The site on this target, a glycosyltransferase family A protein from Ligilactobacillus salivarius, is a largely polar stretch of helix, loop and strand. A binder has to displace water from amides and from charges of both signs, then offer them suitable partners. Ours is a nanobody, numbered sequentially along its chain, as is the target. Every structure and binding effect here is computed rather than measured, with a prediction model judging each interface.

Target: MEGKISVIVLAHGDEKELIRCVDRILNQNYKDYELVVVSTYRNLELEEKANNNDLMTLYVRDVDKLEELRAYALNKADGDRVLFVEPNDFLIDE

Starting nanobody: QVQLVESGGGLVQAGGSLRLSCAASGRTFDIESMGWFRQAPGKERESVAAINVRLGTAHYADSVKGRFTISRDNSKNTVYLQMNSLKPEDTAVYYCAAQDSVNIRNESGYDYWGQGTQVTVSS

Structure prediction before any mutation:
Amino acid sequence: MEGKISVIVLAHGDEKELIRCVDRILNQNYKDYELVVVSTYRNLELEEKANNNDLMTLYVRDVDKLEELRAYALNKADGDRVLFVEPNDFLIDE
Amino acid sequence: QVQLVESGGGLVQAGGSLRLSCAASGRTFDIESMGWFRQAPGKERESVAAINVRLGTAHYADSVKGRFTISRDNSKNTVYLQMNSLKPEDTAVYYCAAQDSVNIRNESGYDYWGQGTQVTVSS
Repeated sequence: MEGKISVIVLAHGDEKELIRCVDRILNQNYKDYELVVVSTYRNLELEEKANNNDLMTLYVRDVDKLEELRAYALNKADGDRVLFVEPNDFLIDE
Repeated sequence: QVQLVESGGGLVQAGGSLRLSCAASGRTFDIESMGWFRQAPGKERESVAAINVRLGTAHYADSVKGRFTISRDNSKNTVYLQMNSLKPEDTAVYYCAAQDSVNIRNESGYDYWGQGTQVTVSS
């Protein structure tokens, strides 16, 4: 049986693309998911979004290897399935 | 790997004040959020106040707004809860908690917990 989905976004690039990606995920009509964002940089707008939306959890990690960031995010995800979304991806079929 | 020790609990008359302290030790570098929770006998544990340890942004439960203040002293890795105008319904065991995420309001994300300190408010 399908369970809760953990949507994971790893932020290792452009801040504007990350924020756009996060907004698109949070604006979906389907709400049975968690959004886990692990960022390599601090961004006040992103932190405010996390604190104003119960679906989103934000971690800030000062690591330089994507694999370490990925492993950290997987350890923090609580869903039965995980979906990695790149900041440049578009969610067409919300 | 993170230890939290509460202090400052006790017995106080209604209308009085108490200040709780929570000292964090161990691998505290990754801690981004700290908060206070409470649990009265026979009730579920509930969030009271939380603070972002880097920015100082705070959140309060509606039942304590205007009466309780959370603050931090990052030089000592310590968070405080100033409790004023205490009521009998504030009687509970108060727990300090901490988490890695910046989500001070994410109650399920708190992974580190203290032992608790009893606060009793008499009529």

## Step 1: V102Y

Binder V102, in CDR3, packs against target E47 and L58 and pairs its backbone with that of L58. Under V102Y, predicted affinity goes down sharply. The model finds no convincing placement, probably because a ring cannot fit where the backbones run so close. The starting sequence remains the working design.

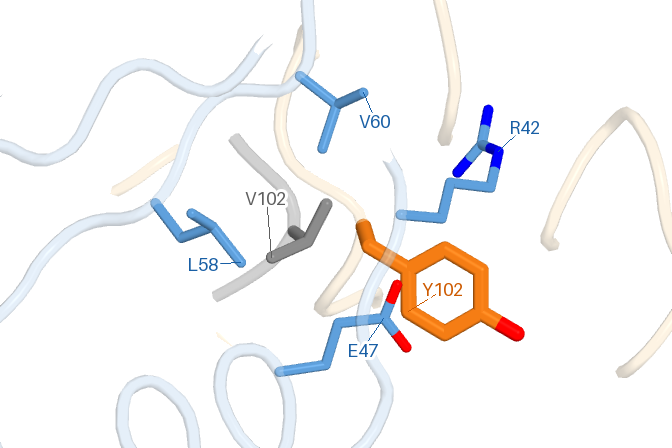
V102Y near target R42, E47, L58 and V60, with the old side chain gray, the new one orange and target residues blue. The close-ups each come from a single predicted structure, whose polar contacts are dashed; the discussion ignores those that don't recur across predictions.

## Step 2: N106R

Binder N106, also in CDR3, only grazes target T57. The binder bearing N106R is predicted to engage the target more tightly than the working design does. Arginine lies against that threonine and hydrogen-bonds to it, apparently supplying the reach asparagine lacks. The swap is kept.

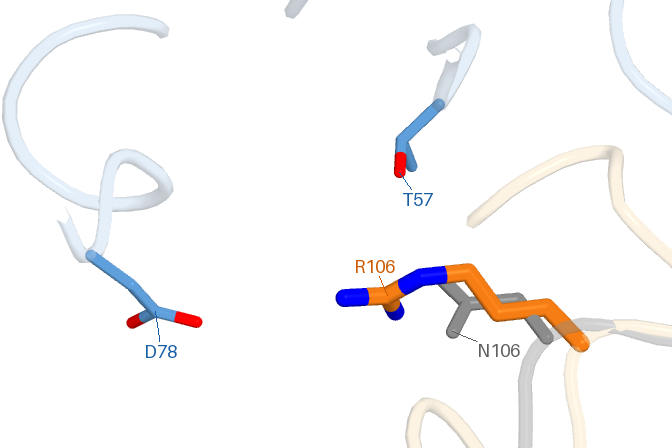
N106R with target T57 and D78.

## Step 3: R54G

Binder R54, in CDR2, presses against target R42, another positive charge. For this binder, R54G is predicted to help binding, and it is carried forward. Glycine hardly meets R42, so relief of repulsion is the likely reason. Binder L55 now reaches target E47, while binder R106 trades its packing on target T57 for hydrogen bonds to the backbone of target D54 and M56.

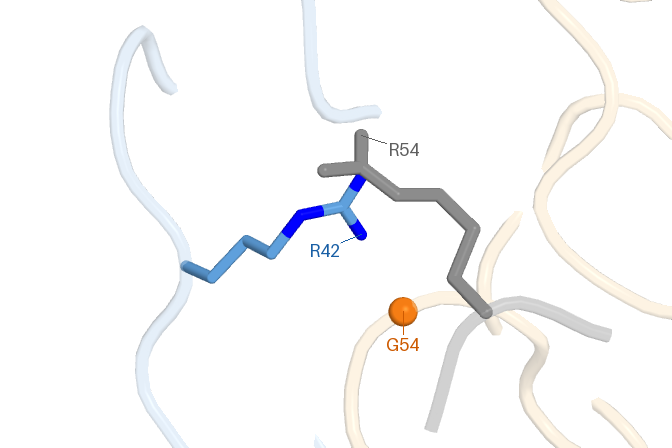
R54G beside target R42.

## Step 4: T57I

The binder's own T57, in CDR2, hydrogen-bonds to target E47. For T57I, the model expects binding to fall, so threonine stays. Isoleucine makes no lasting contact, presumably leaving the carboxylate short of a donor. Binder D100 gains a bond to target Y72, but binder R105 and R106 lose some of theirs.

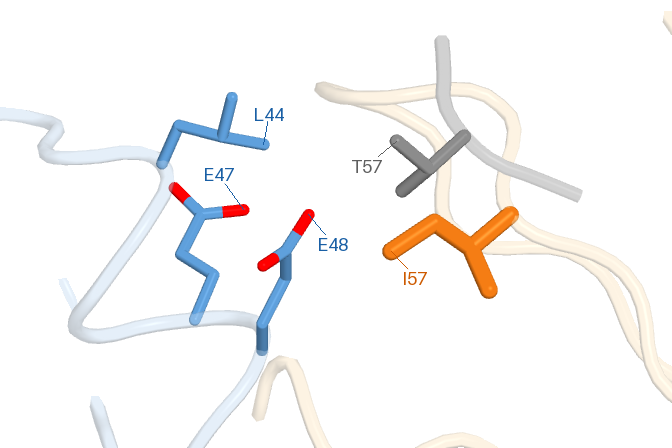
T57I with target L44, E47 and E48.

## Step 5: D30S, E32D and R106D

In CDR1, binder D30 and E32 form salt bridges with target R61 and R42 respectively; binder R106 bonds to target D54, M56 and T57. Predicted binding after D30S, E32D and R106D is weaker, and none is kept. D32 preserves its bridge, but S30 and D106 only skim the target. Either loss could be responsible.

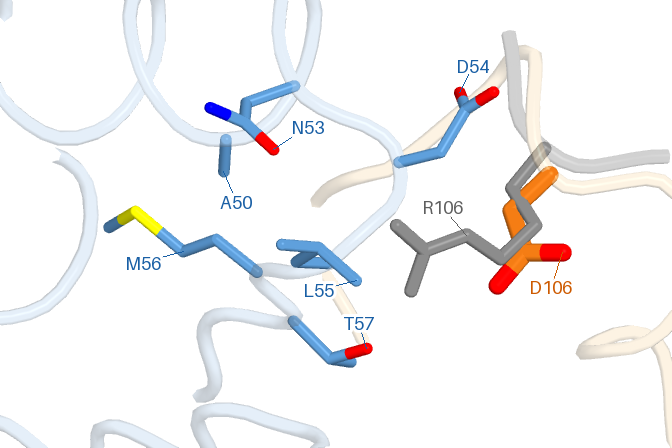
R106D with target A50 and N53 through T57.

## Step 6: D100I, I104L and R106Y

All are in CDR3. Binder D100 rests on target Y59 and pairs with K76, binder I104 bonds through its backbone to target N51, and binder R106 holds the target's loop and strand. With D100I, I104L and R106Y, predicted binding is greatly diminished, and the set is dropped. No reliable complex emerges, so we cannot apportion blame.

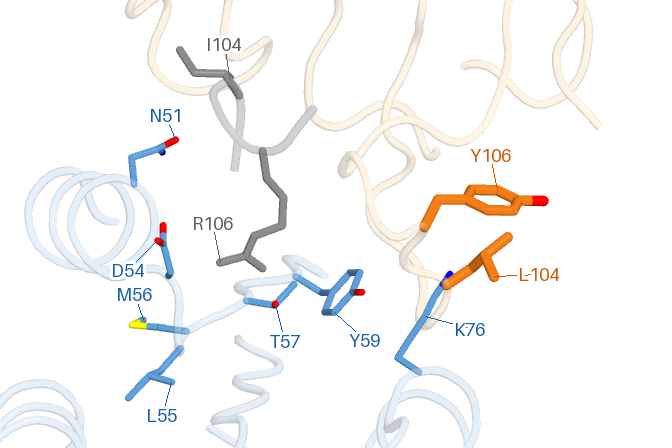
R106Y and I104L, laid onto the earlier design's pose, with target N51, D54 through T57, Y59 and K76.

## Step 7: S101R

Binder S101, in CDR3, sits against target Y59. Under S101R, predicted affinity goes down, and serine stays. Arginine touches both target T57 and Y59, but binder V102 loses its backbone bond to target N51. The extra bulk may nudge the loop out of position.

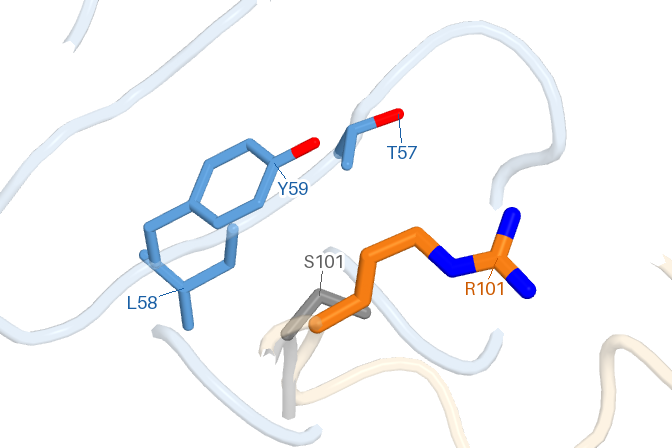
S101R with target T57, L58 and Y59.

## Step 8: T57V

Here valine replaces the binder threonine that bonds to target E47. The binder bearing T57V is expected to engage less tightly than the working design, which stands. Valine has no persistent contact. Since it nearly matches threonine in shape, the missing hydroxyl is the likely cause.

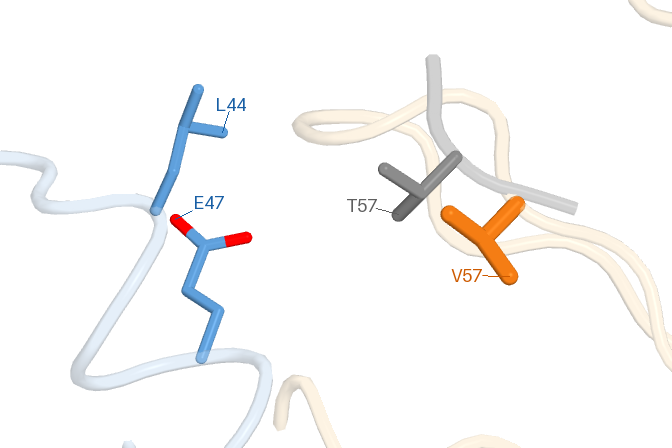
T57V with target L44 and E47.

## Step 9: D30S, N52Q and R105T

Binder D30 pairs with target R61, binder N52 in CDR2 bonds to target E47, and binder R105 in CDR3 bonds to target N51 and N52. Together, D30S, N52Q and R105T are predicted to hinder binding severely, and are discarded. The model cannot dock this variant with confidence. Several polar contacts are at stake, and their effects cannot be separated.

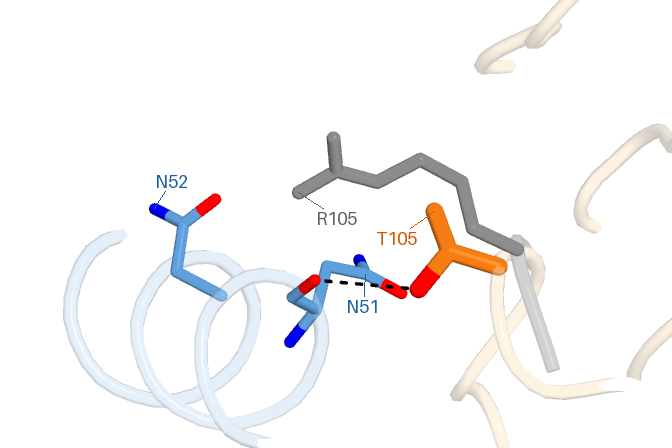
R105T with target N51 and N52.

## Step 10: N52V, L55F and R105Q

Binder N52 and R105 hold those same partners, while binder L55 in CDR2 covers target R42, L44 and E47. For N52V, L55F and R105Q, the model expects binding to fall steeply, so the working design is unchanged. F55 keeps leucine's contacts, but V52 and Q105 merely brush the surface. Lost hydrogen bonds to the target helix are a plausible, though unisolated, cause.

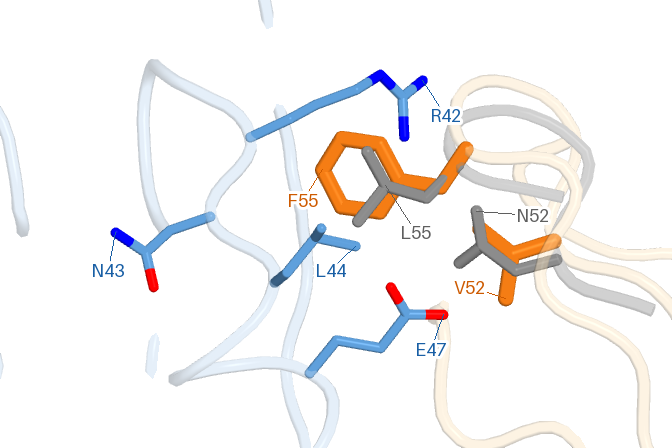
L55F and N52V with target R42, N43, L44 and E47.

## Step 11: I104L

Binder I104 meets target N51 through its backbone. Predicted binding after I104L is much weaker, and isoleucine is retained. Leucine keeps that bond and adds packing on N51, yet binder V102 and R105 lose their backbone bonds to it, and binder N52 loses its bond to target E47. Isoleucine's branching near the backbone may help shape the loop.

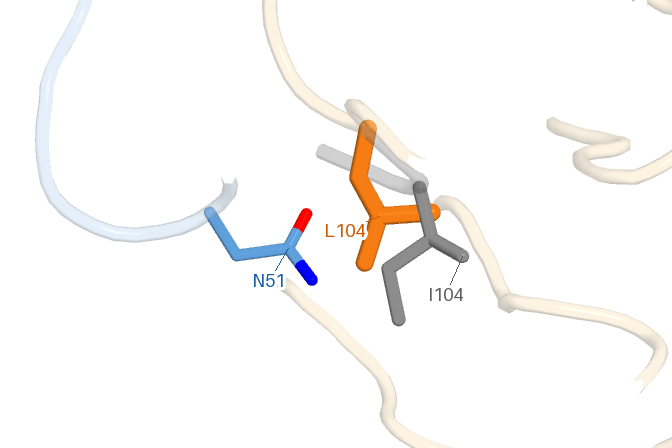
I104L beside target N51.

## Step 12: S101D

Aspartate now replaces the binder serine lying on target Y59. With S101D, predicted binding is greatly diminished, and the swap is rejected. There is no trustworthy pose to inspect, but a larger, charged group may fit poorly against the ring.

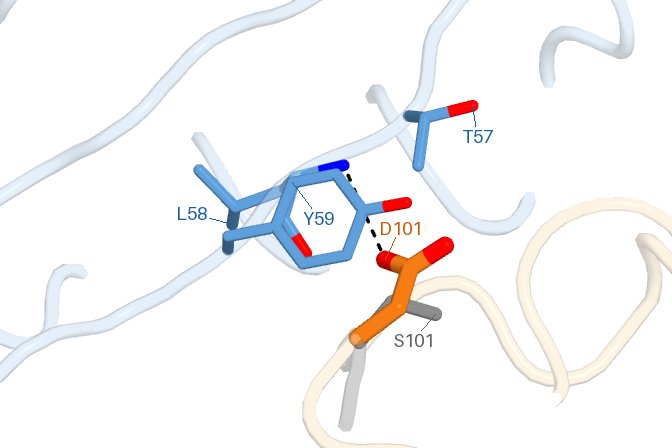
S101D with target T57, L58 and Y59.

## Step 13: S101L

Leucine offers target Y59 a hydrophobic neighbor in place of the same binder serine. Under S101L, predicted affinity goes down sharply, so serine stays again. No dependable complex forms. Positive, negative and nonpolar replacements all lose ground, which suggests that size is the constraint.

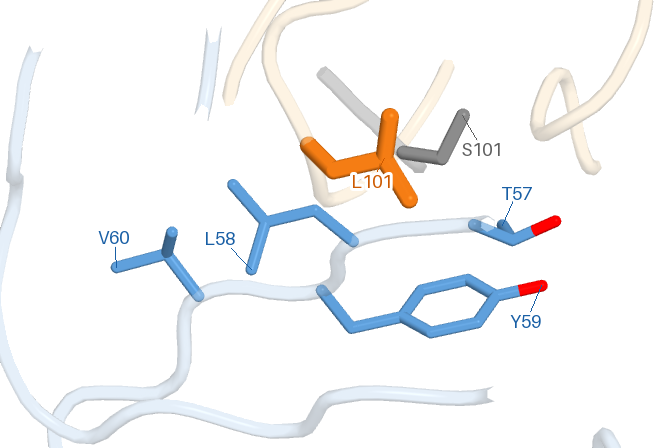
S101L with target T57 through V60.

## Step 14: R106L

Binder R106 hydrogen-bonds to target T57 and the backbone of target D54 and M56. The binder bearing R106L is predicted to engage far less tightly than the working design, and is set aside. Leucine packs on the threonine but has no side-chain donors. Arginine's value therefore seems to lie in delivering hydrogen bonds at a distance.

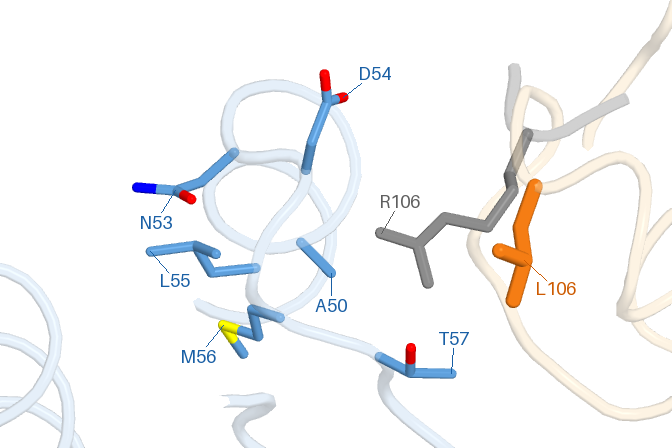
R106L with target A50 and N53 through T57.

## Step 15: D30E, L55S and T57M

Binder D30 pairs with target R61, binder L55 covers target R42, L44 and E47, and binder T57 bonds to E47. For this binder, D30E, L55S and T57M together are predicted to help binding, and all enter the working design. E30 scarcely reaches R61, S55 hydrogen-bonds to E47, and M57 lies along target E47 and E48. Serine may take over threonine's role as donor, freeing methionine to add packing, though no swap can be credited alone.

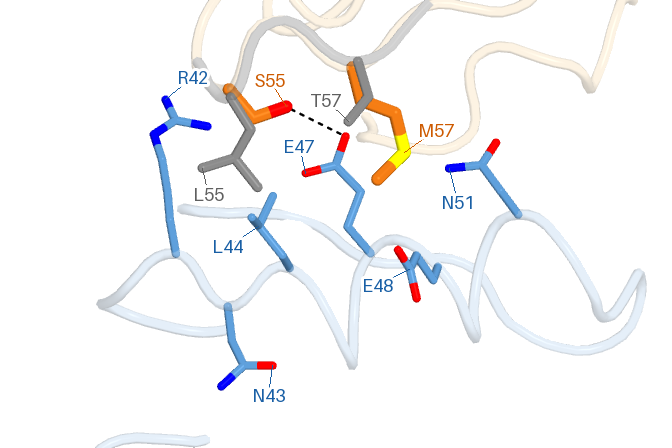
L55S and T57M with target R42, N43, L44, E47, E48 and N51.

## Step 16: N103M

Binder N103, in CDR3, bonds to the backbone of target A50, M56 and L58 and packs against target A50 and T57. For N103M, the model expects binding to fall heavily, and asparagine stays. No credible pose remains, probably because methionine cannot replace an amide that both donates and accepts hydrogen bonds.

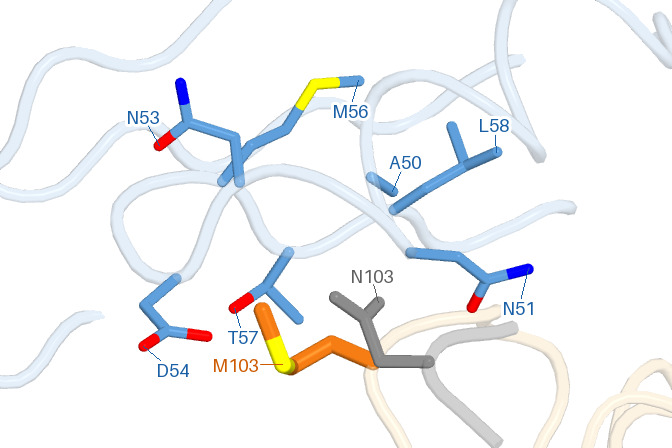
N103M with target A50, N51, N53, D54, M56, T57 and L58.

## Step 17: E30D

Binder E30 makes only glancing contact with target R61. Predicted binding after E30D is about the same, so the working design keeps glutamate. Aspartate restores the salt bridge, while binder N103 and R106 each give up a little contact. The bridge seems to add little overall, and D30E is unlikely to explain step 15.

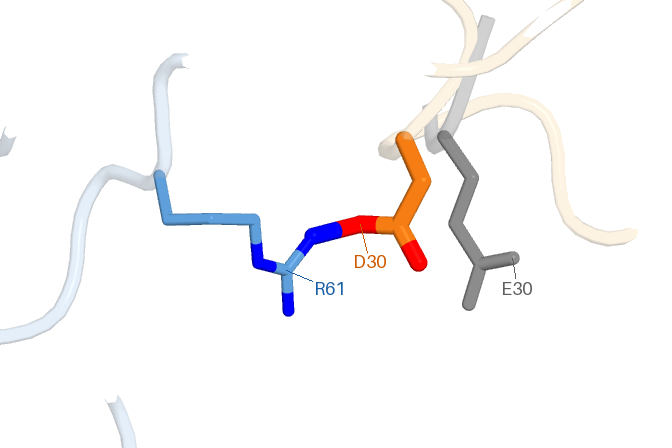
E30D beside target R61.

## Step 18: D100Y

Binder D100 rests on target Y59, hydrogen-bonds to target Y72 and forms a salt bridge with target K76. With D100Y, predicted binding is greatly diminished, and the swap is dropped. Tyrosine keeps only the Y59 packing, so the carboxylate's polar contacts appear to matter. A new bridge from binder E30 to target R61 does not compensate.

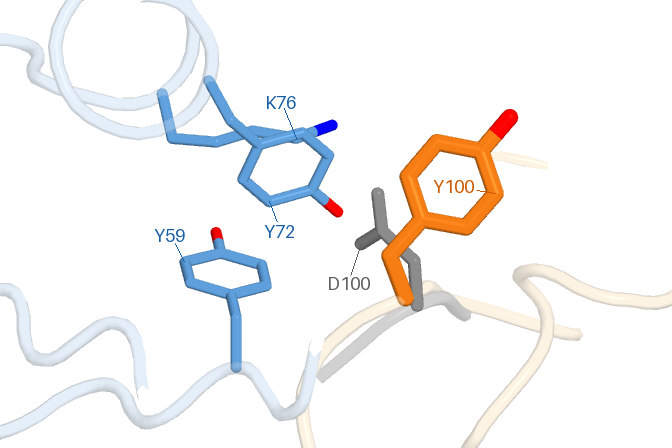
D100Y with target Y59, Y72 and K76.

The best design comes from step 15 and carries D30E, R54G, L55S, T57M and N106R. Its predicted binding is far better than the starting nanobody's, with moderate confidence in the modelled interface.

Final nanobody: QVQLVESGGGLVQAGGSLRLSCAASGRTFEIESMGWFRQAPGKERESVAAINVGSGMAHYADSVKGRFTISRDNSKNTVYLQMNSLKPEDTAVYYCAAQDSVNIRRESGYDYWGQGTQVTVSS

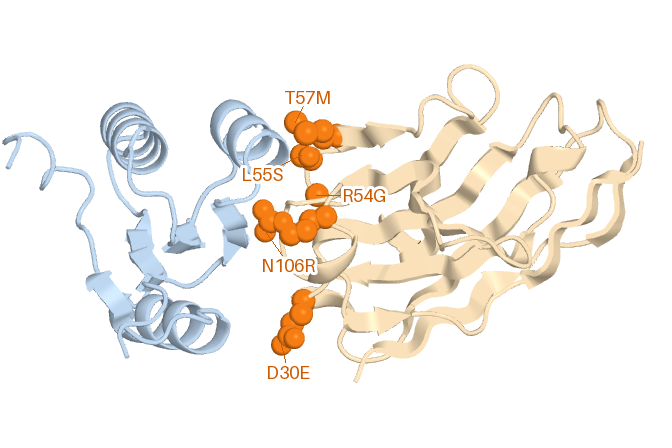
The final complex, with the target pale blue, the binder pale orange and side chains that differ from the start as orange spheres.

The predictions favor a closely fitted CDR3 that satisfies the target's polar groups. On the binder, that means aspartate at 100 for target Y72 and K76, a small serine at 101, compact valine at 102, asparagine at 103 for the target backbone, isoleucine at 104, and arginine at 106 to reach the loop and strand. Binder R105 also bonds to the helix, though it is never changed alone.

In CDR2, they favor hydrogen-bond donors for target E47, here binder N52 and S55, with M57 packing alongside. Target R42 pairs with binder E32 and is best spared a neighboring arginine, while either acid serves at binder position 30. The changes to avoid are added bulk at 101 or 102, hydrophobic replacements for CDR3's hydrogen-bonding side chains, and taking a donor from target E47 without supplying another.